Side-chain changes in an antibody Fv modelled against a Raineyella protein

The target is the proteic killer suppression protein from Raineyella, or possibly one domain of it: MRAVDKRLERLANDDAARTKQLGAQAARRLLLRINELKSCSSEAELRAGPGNWHPVLHDWPGCLAGRVSGDFRIIVELMNDGEPYWLIKEIGHAYEH

The starting binder is an antibody Fv: VH: EVQLQQSGAELVRPGALVKLSCKASGFTSDDKYIHWVKQRPEQGLEWIGWINAAYPFGIYDPRFRGKASITADTSSNTAYLQLSSLTSEDAAVYYCATSVDPDTFTLEYWGQGTTLTVSA VL: DIQMTQSPSSLFASLGGKVTITCKASQDIEGFVAWFQHKPGKGPRLLIHYADELEPGIPSRFSGSGSGRDYSFSISNLEPEDIATYYCLQNIIGGTFGGGTKLEIK

The site comprises helical stretches around Arg28 to Ser39 and Ala44 to Ala48, a loop from Gly49 to Asn52, and Arg67 on a strand. Numbering is sequential along each chain. Binder residues are marked VH or VL, and unmarked residues belong to the target. All structures and outcomes here are computed, and no affinity has been measured.

The first variant has valine in place of VH Phe105, aspartate in place of VL Tyr50 and glutamine in place of VL Ile92. The original residues touch Pro50, Arg28 and Asn35, respectively. The modelled interface deteriorates sharply. No reliable binding arrangement emerges, so the loss cannot be traced to particular contacts, and the starting design stays.

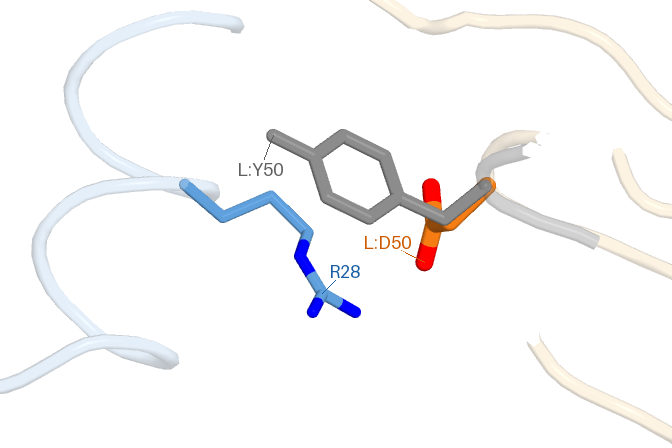
Aspartate (orange) in place of VL Tyr50 (gray) beside target Arg28 (blue), with the variant laid onto the earlier pose. Here and below, any dashes link polar atoms that lie close in one sampled model; the text follows the consensus of the predictions, so the two can differ.

Valine in place of VH Tyr33 is paired with tyrosine in place of VL Glu30. VH Tyr33 covers Gly49 and Pro50 and hydrogen-bonds to the Gly49 backbone, while VL Glu30 touches Leu31 near Asp15. The predicted effect is positive, and this becomes the best design so far. The valine retains Pro50, the tyrosine meets Asp15 and Leu31, and VH Asp31 gains a salt bridge to Arg67. Relief of repulsion from Asp15 probably helps, although neither mutation is tested alone.

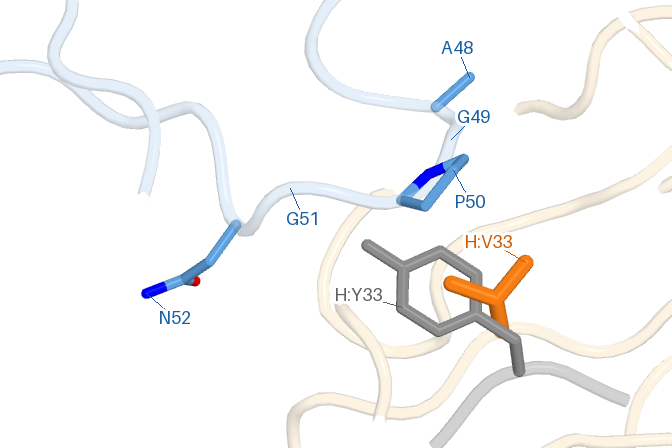
Valine in place of VH Tyr33, with Gly49, Pro50 and neighbouring target residues.

With both mutations carried forward, tyrosine goes in place of VL Phe32 and glycine in place of VL Tyr50. Both old rings contact Arg28, and VL Phe32 also meets Leu31 and Leu32. The predicted effect is strongly negative. The new tyrosine hydrogen-bonds to the Arg28 backbone but loses Leu31, glycine hardly reaches Arg28, and the VL Glu53 salt bridge to that arginine disappears. Arg28 seems to benefit from being flanked by rings.

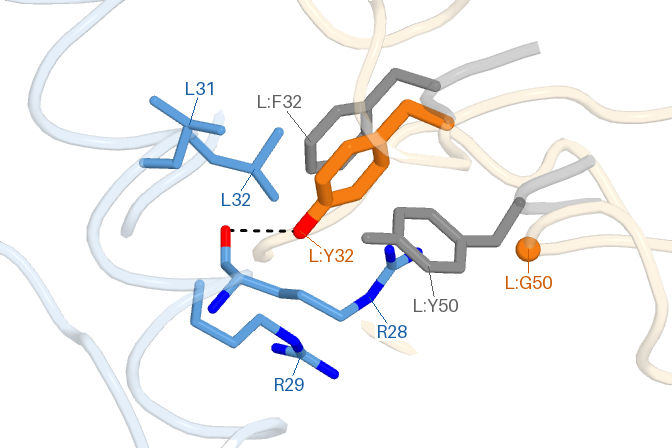
Tyrosine in place of VL Phe32 and glycine in place of VL Tyr50, with Arg28, Arg29, Leu31 and Leu32.

Another variant has phenylalanine in place of VH Val33, glutamate in place of VH Asp103 and valine in place of VL Ile92. VH Val33 touches Pro50, and VL Ile92 touches Leu31 and Asn35. VH Asp103 forms salt bridges with Arg29 and Arg67, and its backbone hydrogen-bonds to Arg33. The modelled interface deteriorates. Glutamate pairs with all these arginines, phenylalanine adds Gly49 and valine keeps only Asn35, while VH Asp31 loses Asn52 and Arg67. The longer acid may crowd its neighbour away from Arg67.

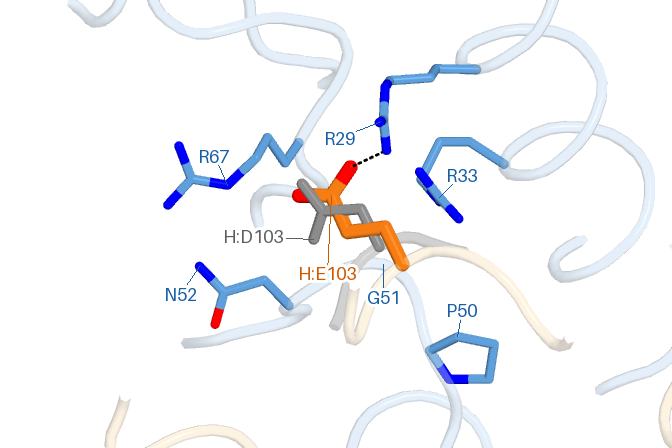
Glutamate in place of VH Asp103 among Arg29, Arg33 and Arg67.

Glutamate in place of the arginine-bound VH Asp103 is also combined with phenylalanine in place of VL Tyr30, which touches Asp15 and Leu31. Against the best design so far, the predicted effect is negative. Glutamate preserves the salt bridges, phenylalanine retains only Leu31, and VH Asp31 again loses its partners. Matching the charge is apparently not enough.

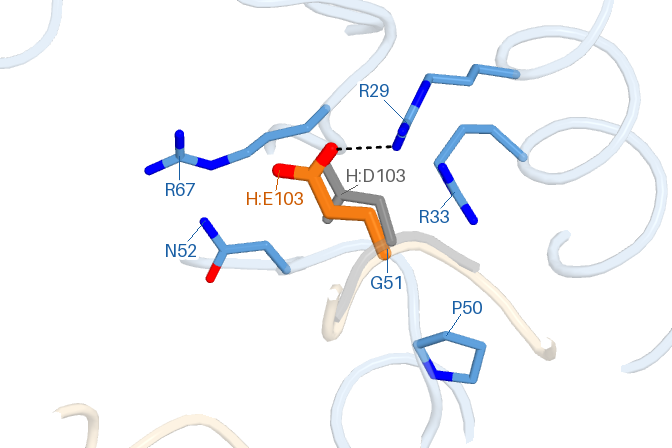
Glutamate in place of VH Asp103, with Arg29, Arg33, Gly51 and Arg67.

The same glutamate in place of VH Asp103 next accompanies valine in place of VH Thr104 and phenylalanine in place of VL Asn91. The threonine only grazes Arg29 and Pro50, and the asparagine grazes Leu32. A large deterioration of the modelled interface follows. Valine meets Arg29, but the new ring gains nothing, VH Asp31 disengages and VH Val33 loses Pro50. The added bulk may disturb neighbouring loops.

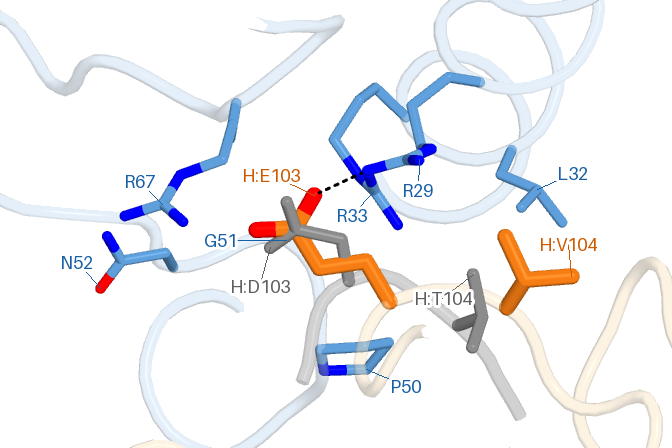
Glutamate in place of VH Asp103 and valine in place of VH Thr104, with Arg29, Pro50 and Arg67.

Tyrosine in place of VH Asn52 comes with phenylalanine in place of VH Asp103. The asparagine hydrogen-bonds to the backbone at Ala48 and Gly49, and the aspartate bridges Arg29 and Arg67. The predicted effect is negative. The binder shifts, with tyrosine reaching target Asn52 and Arg67 and phenylalanine lying against Arg67. These contacts apparently do not repay the lost salt bridges and backbone bonds.

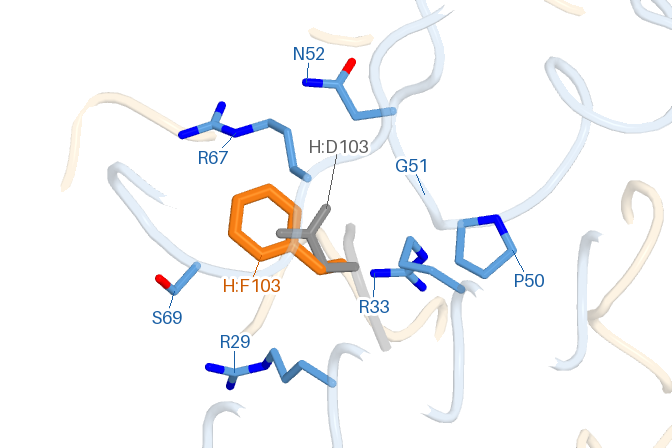
Phenylalanine in place of VH Asp103, with Arg29, Arg33 and Arg67.

A further variant carries arginine in place of VH Asp31, leucine in place of VH Ile59 and alanine in place of VH Asp103. Both aspartates pair with Arg67, VH Asp103 also with Arg29, and the isoleucine touches Glu45 and Ala48. Here the modelled interface deteriorates greatly. Leucine keeps those contacts, but arginine finds no stable partner and alanine bonds only through its backbone. Removing acids and adding positive charge beside target arginines is the likely cost.

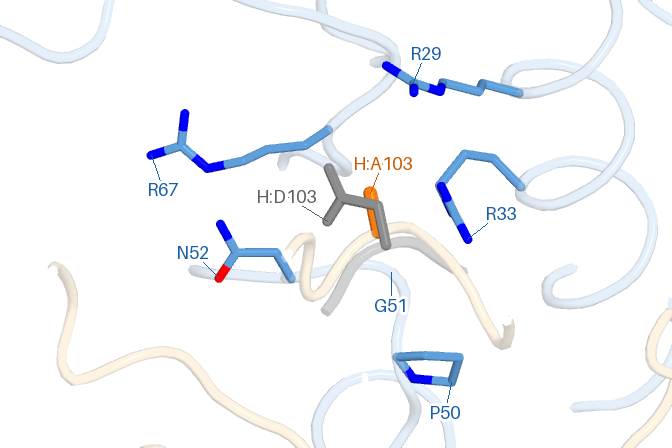
Alanine in place of VH Asp103, with Arg29, Arg33, Pro50 and Arg67.

Leucine in place of VH Ile59, next to Glu45 and Ala48, is then joined by serine in place of VH Val33 and isoleucine in place of VL Phe32. The valine touches Pro50, and the phenylalanine spans Arg28, Leu31 and Leu32. The modelled interface deteriorates. In a shifted pose, leucine meets Arg47 and Ala48, serine makes no lasting contact and isoleucine only brushes Leu32. Lost nonpolar contact on both chains plausibly accounts for this.

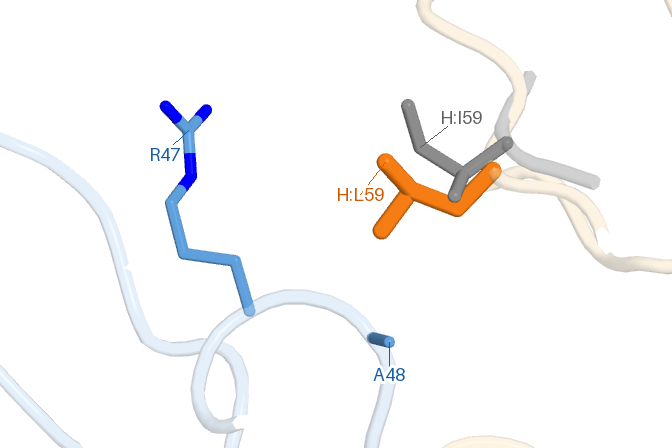
Leucine in place of VH Ile59 beside Arg47 and Ala48, with the old binder laid onto the new pose.

Tyrosine in place of VH Asn52, the partner of Ala48 and Gly49, is tried with aspartate in place of VL Asn91, which skims Leu32. The predicted effect is negative. Tyrosine keeps the Ala48 contacts but trades the Gly49 hydrogen bond for one to target Asn52, which VH Asp31 no longer touches. Aspartate gains no partner. The compact amide may suit this loop better than a ring.

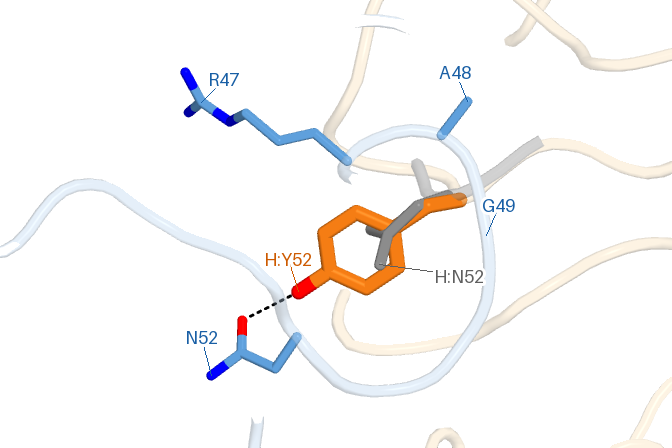
Tyrosine in place of VH Asn52, with Ala48, Gly49 and target Asn52.

Asparagine in place of VH Asp103, the partner of Arg29 and Arg67, is combined with phenylalanine in place of VL Tyr50, which rests against Arg28. The result is a strongly negative predicted effect. Phenylalanine still touches Arg28 and asparagine keeps the backbone bond to Arg33, but neither VH Asn103 nor VH Asp31 forms a salt bridge. Since the shapes hardly change, lost charge is the likelier cause, though the missing hydroxyl may contribute.

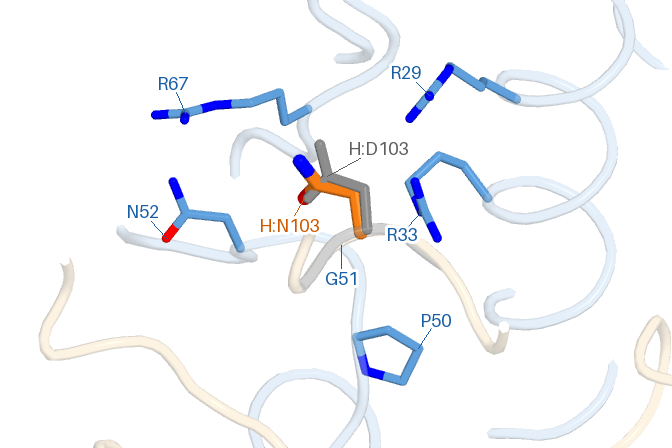
Asparagine in place of VH Asp103, with Arg29, Arg33, Gly51 and Arg67.

Alanine in place of VH Trp50 accompanies histidine in place of VL Tyr50. The tryptophan covers Gly49 and Pro50, and the tyrosine contacts Arg28. The modelled interface deteriorates. Histidine maintains that contact and adds a hydrogen bond, but alanine scarcely reaches Ala48, and VH Val33 loses Pro50. The exposed glycine and proline probably need a broad nonpolar cover.

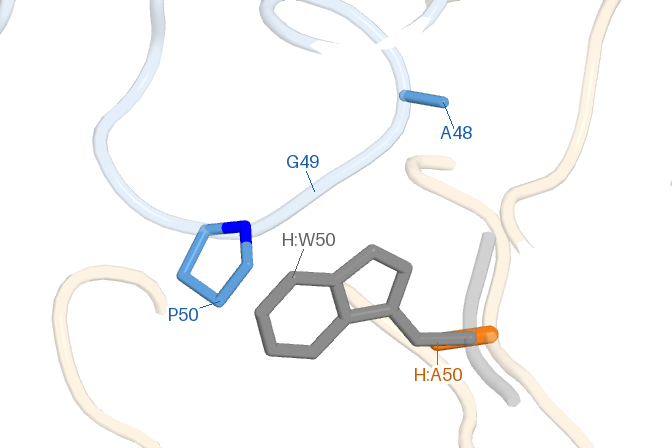
Alanine in place of VH Trp50, with Ala48, Gly49 and Pro50.

Methionine in place of VL Phe32 and lysine in place of VL Tyr50 alter the rings beside Arg28, the first of which also touches Leu31 and Leu32. The predicted effect is negative and large. The pose moves, methionine holds only Leu32, lysine has no steady partner, and several VH contacts vanish. Flexible chains seem poor substitutes for these rings, and Arg28 may repel the lysine.

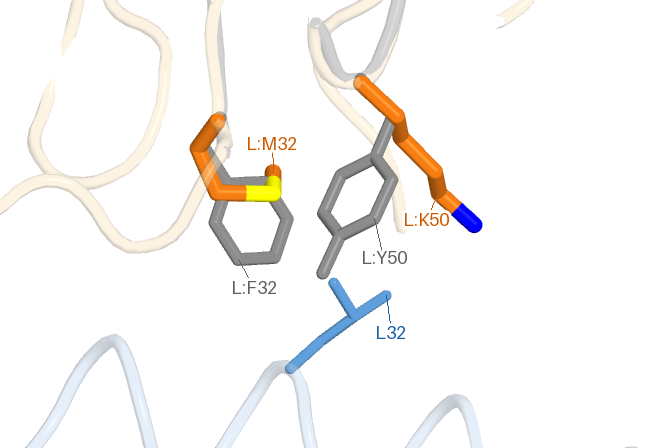
Methionine in place of VL Phe32 and lysine in place of VL Tyr50 near Leu32, with the old binder laid onto the new pose.

Glutamine in place of VH Phe105 is combined with phenylalanine in place of VL Tyr30 and valine in place of VL Ile92. VH Phe105 now has no stable contact, VL Tyr30 touches Asp15 and Leu31, and VL Ile92 touches Leu31 and Asn35. The modelled interface improves, giving a new best design so far. Glutamine reaches Pro50, phenylalanine spans Leu31 and Asn35, valine keeps Asn35, and VH Asp103 sits closer against Arg29. Both VL mutations appeared earlier in poorer variants containing VH Glu103, which casts suspicion on that glutamate, but no single mutation can be credited here.

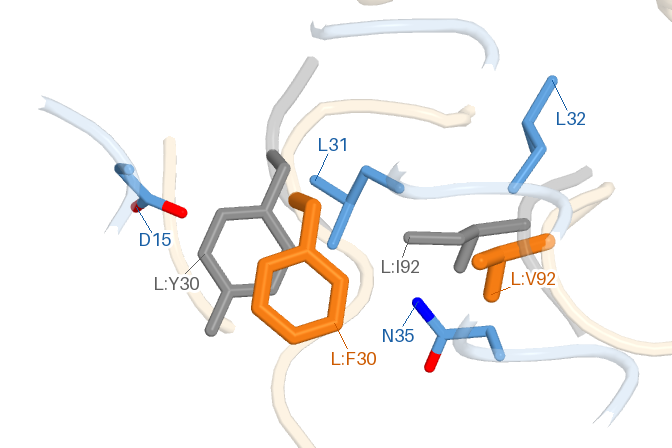
Valine in place of VL Ile92 and phenylalanine in place of VL Tyr30, with Asp15, Leu31, Leu32 and Asn35.

On this background, glutamate goes in place of VH Asp103, which bridges Arg29 and Arg67, and isoleucine in place of VL Phe32, which touches Arg28, Leu31 and Leu32. The modelled interface deteriorates markedly. Glutamate loses Arg29, isoleucine loses Leu31, the VL Glu53 bridge to Arg28 breaks, and VH Ile59 leaves Glu45 and Ala48. Both replacements seem to fit less well despite their similar chemistry.

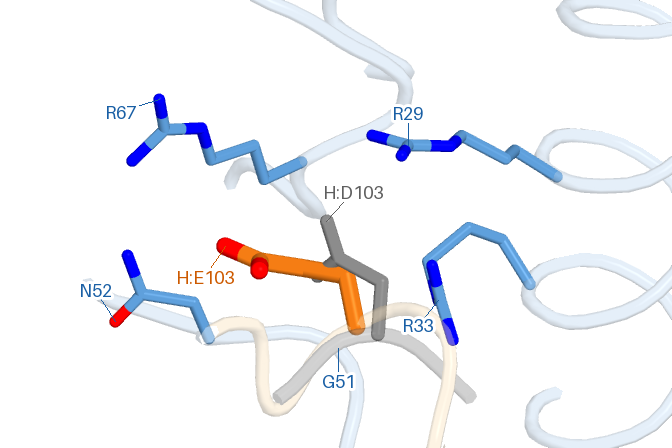
Glutamate in place of VH Asp103, with Arg29, Arg33, Gly51 and Arg67.

The best design overall carries VH Val33, VH Gln105, VL Phe30 and VL Val92. Its interface is modelled with confidence and is predicted to be far better than the starting one: VH: EVQLQQSGAELVRPGALVKLSCKASGFTSDDKVIHWVKQRPEQGLEWIGWINAAYPFGIYDPRFRGKASITADTSSNTAYLQLSSLTSEDAAVYYCATSVDPDTQTLEYWGQGTTLTVSA VL: DIQMTQSPSSLFASLGGKVTITCKASQDIFGFVAWFQHKPGKGPRLLIHYADELEPGIPSRFSGSGSGRDYSFSISNLEPEDIATYYCLQNVIGGTFGGGTKLEIK

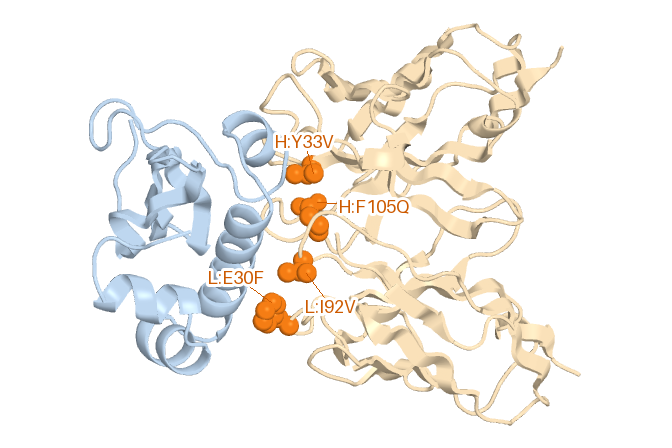
The final complex, with the target pale blue, the binder pale orange and side chains that differ from the start as orange spheres.

The predictions favor acids facing the target's arginines: VH Asp103 between Arg29 and Arg67, VH Asp101 at Arg29 and VL Glu53 at Arg28. They also favor VL Phe32 and VL Tyr50 around Arg28, with the phenylalanine extending to Leu31 and Leu32. Every variant replacing VH Asp103 or either ring fares worse, although each carries other mutations too.

Along Ala48 to Pro50, the preferred arrangement is the broad VH Trp50 and the small nonpolar VH Val33, with VH Asn52 bonding to the target backbone and VH Gln105 touching Pro50. Near Leu31 and Asn35, it is an uncharged ring at VL position 30 and a small branched side chain at VL position 92. The predictions argue against an acid close to Asp15, positive charges beside Arg28 or Arg67, and lengthening or neutralizing VH Asp103.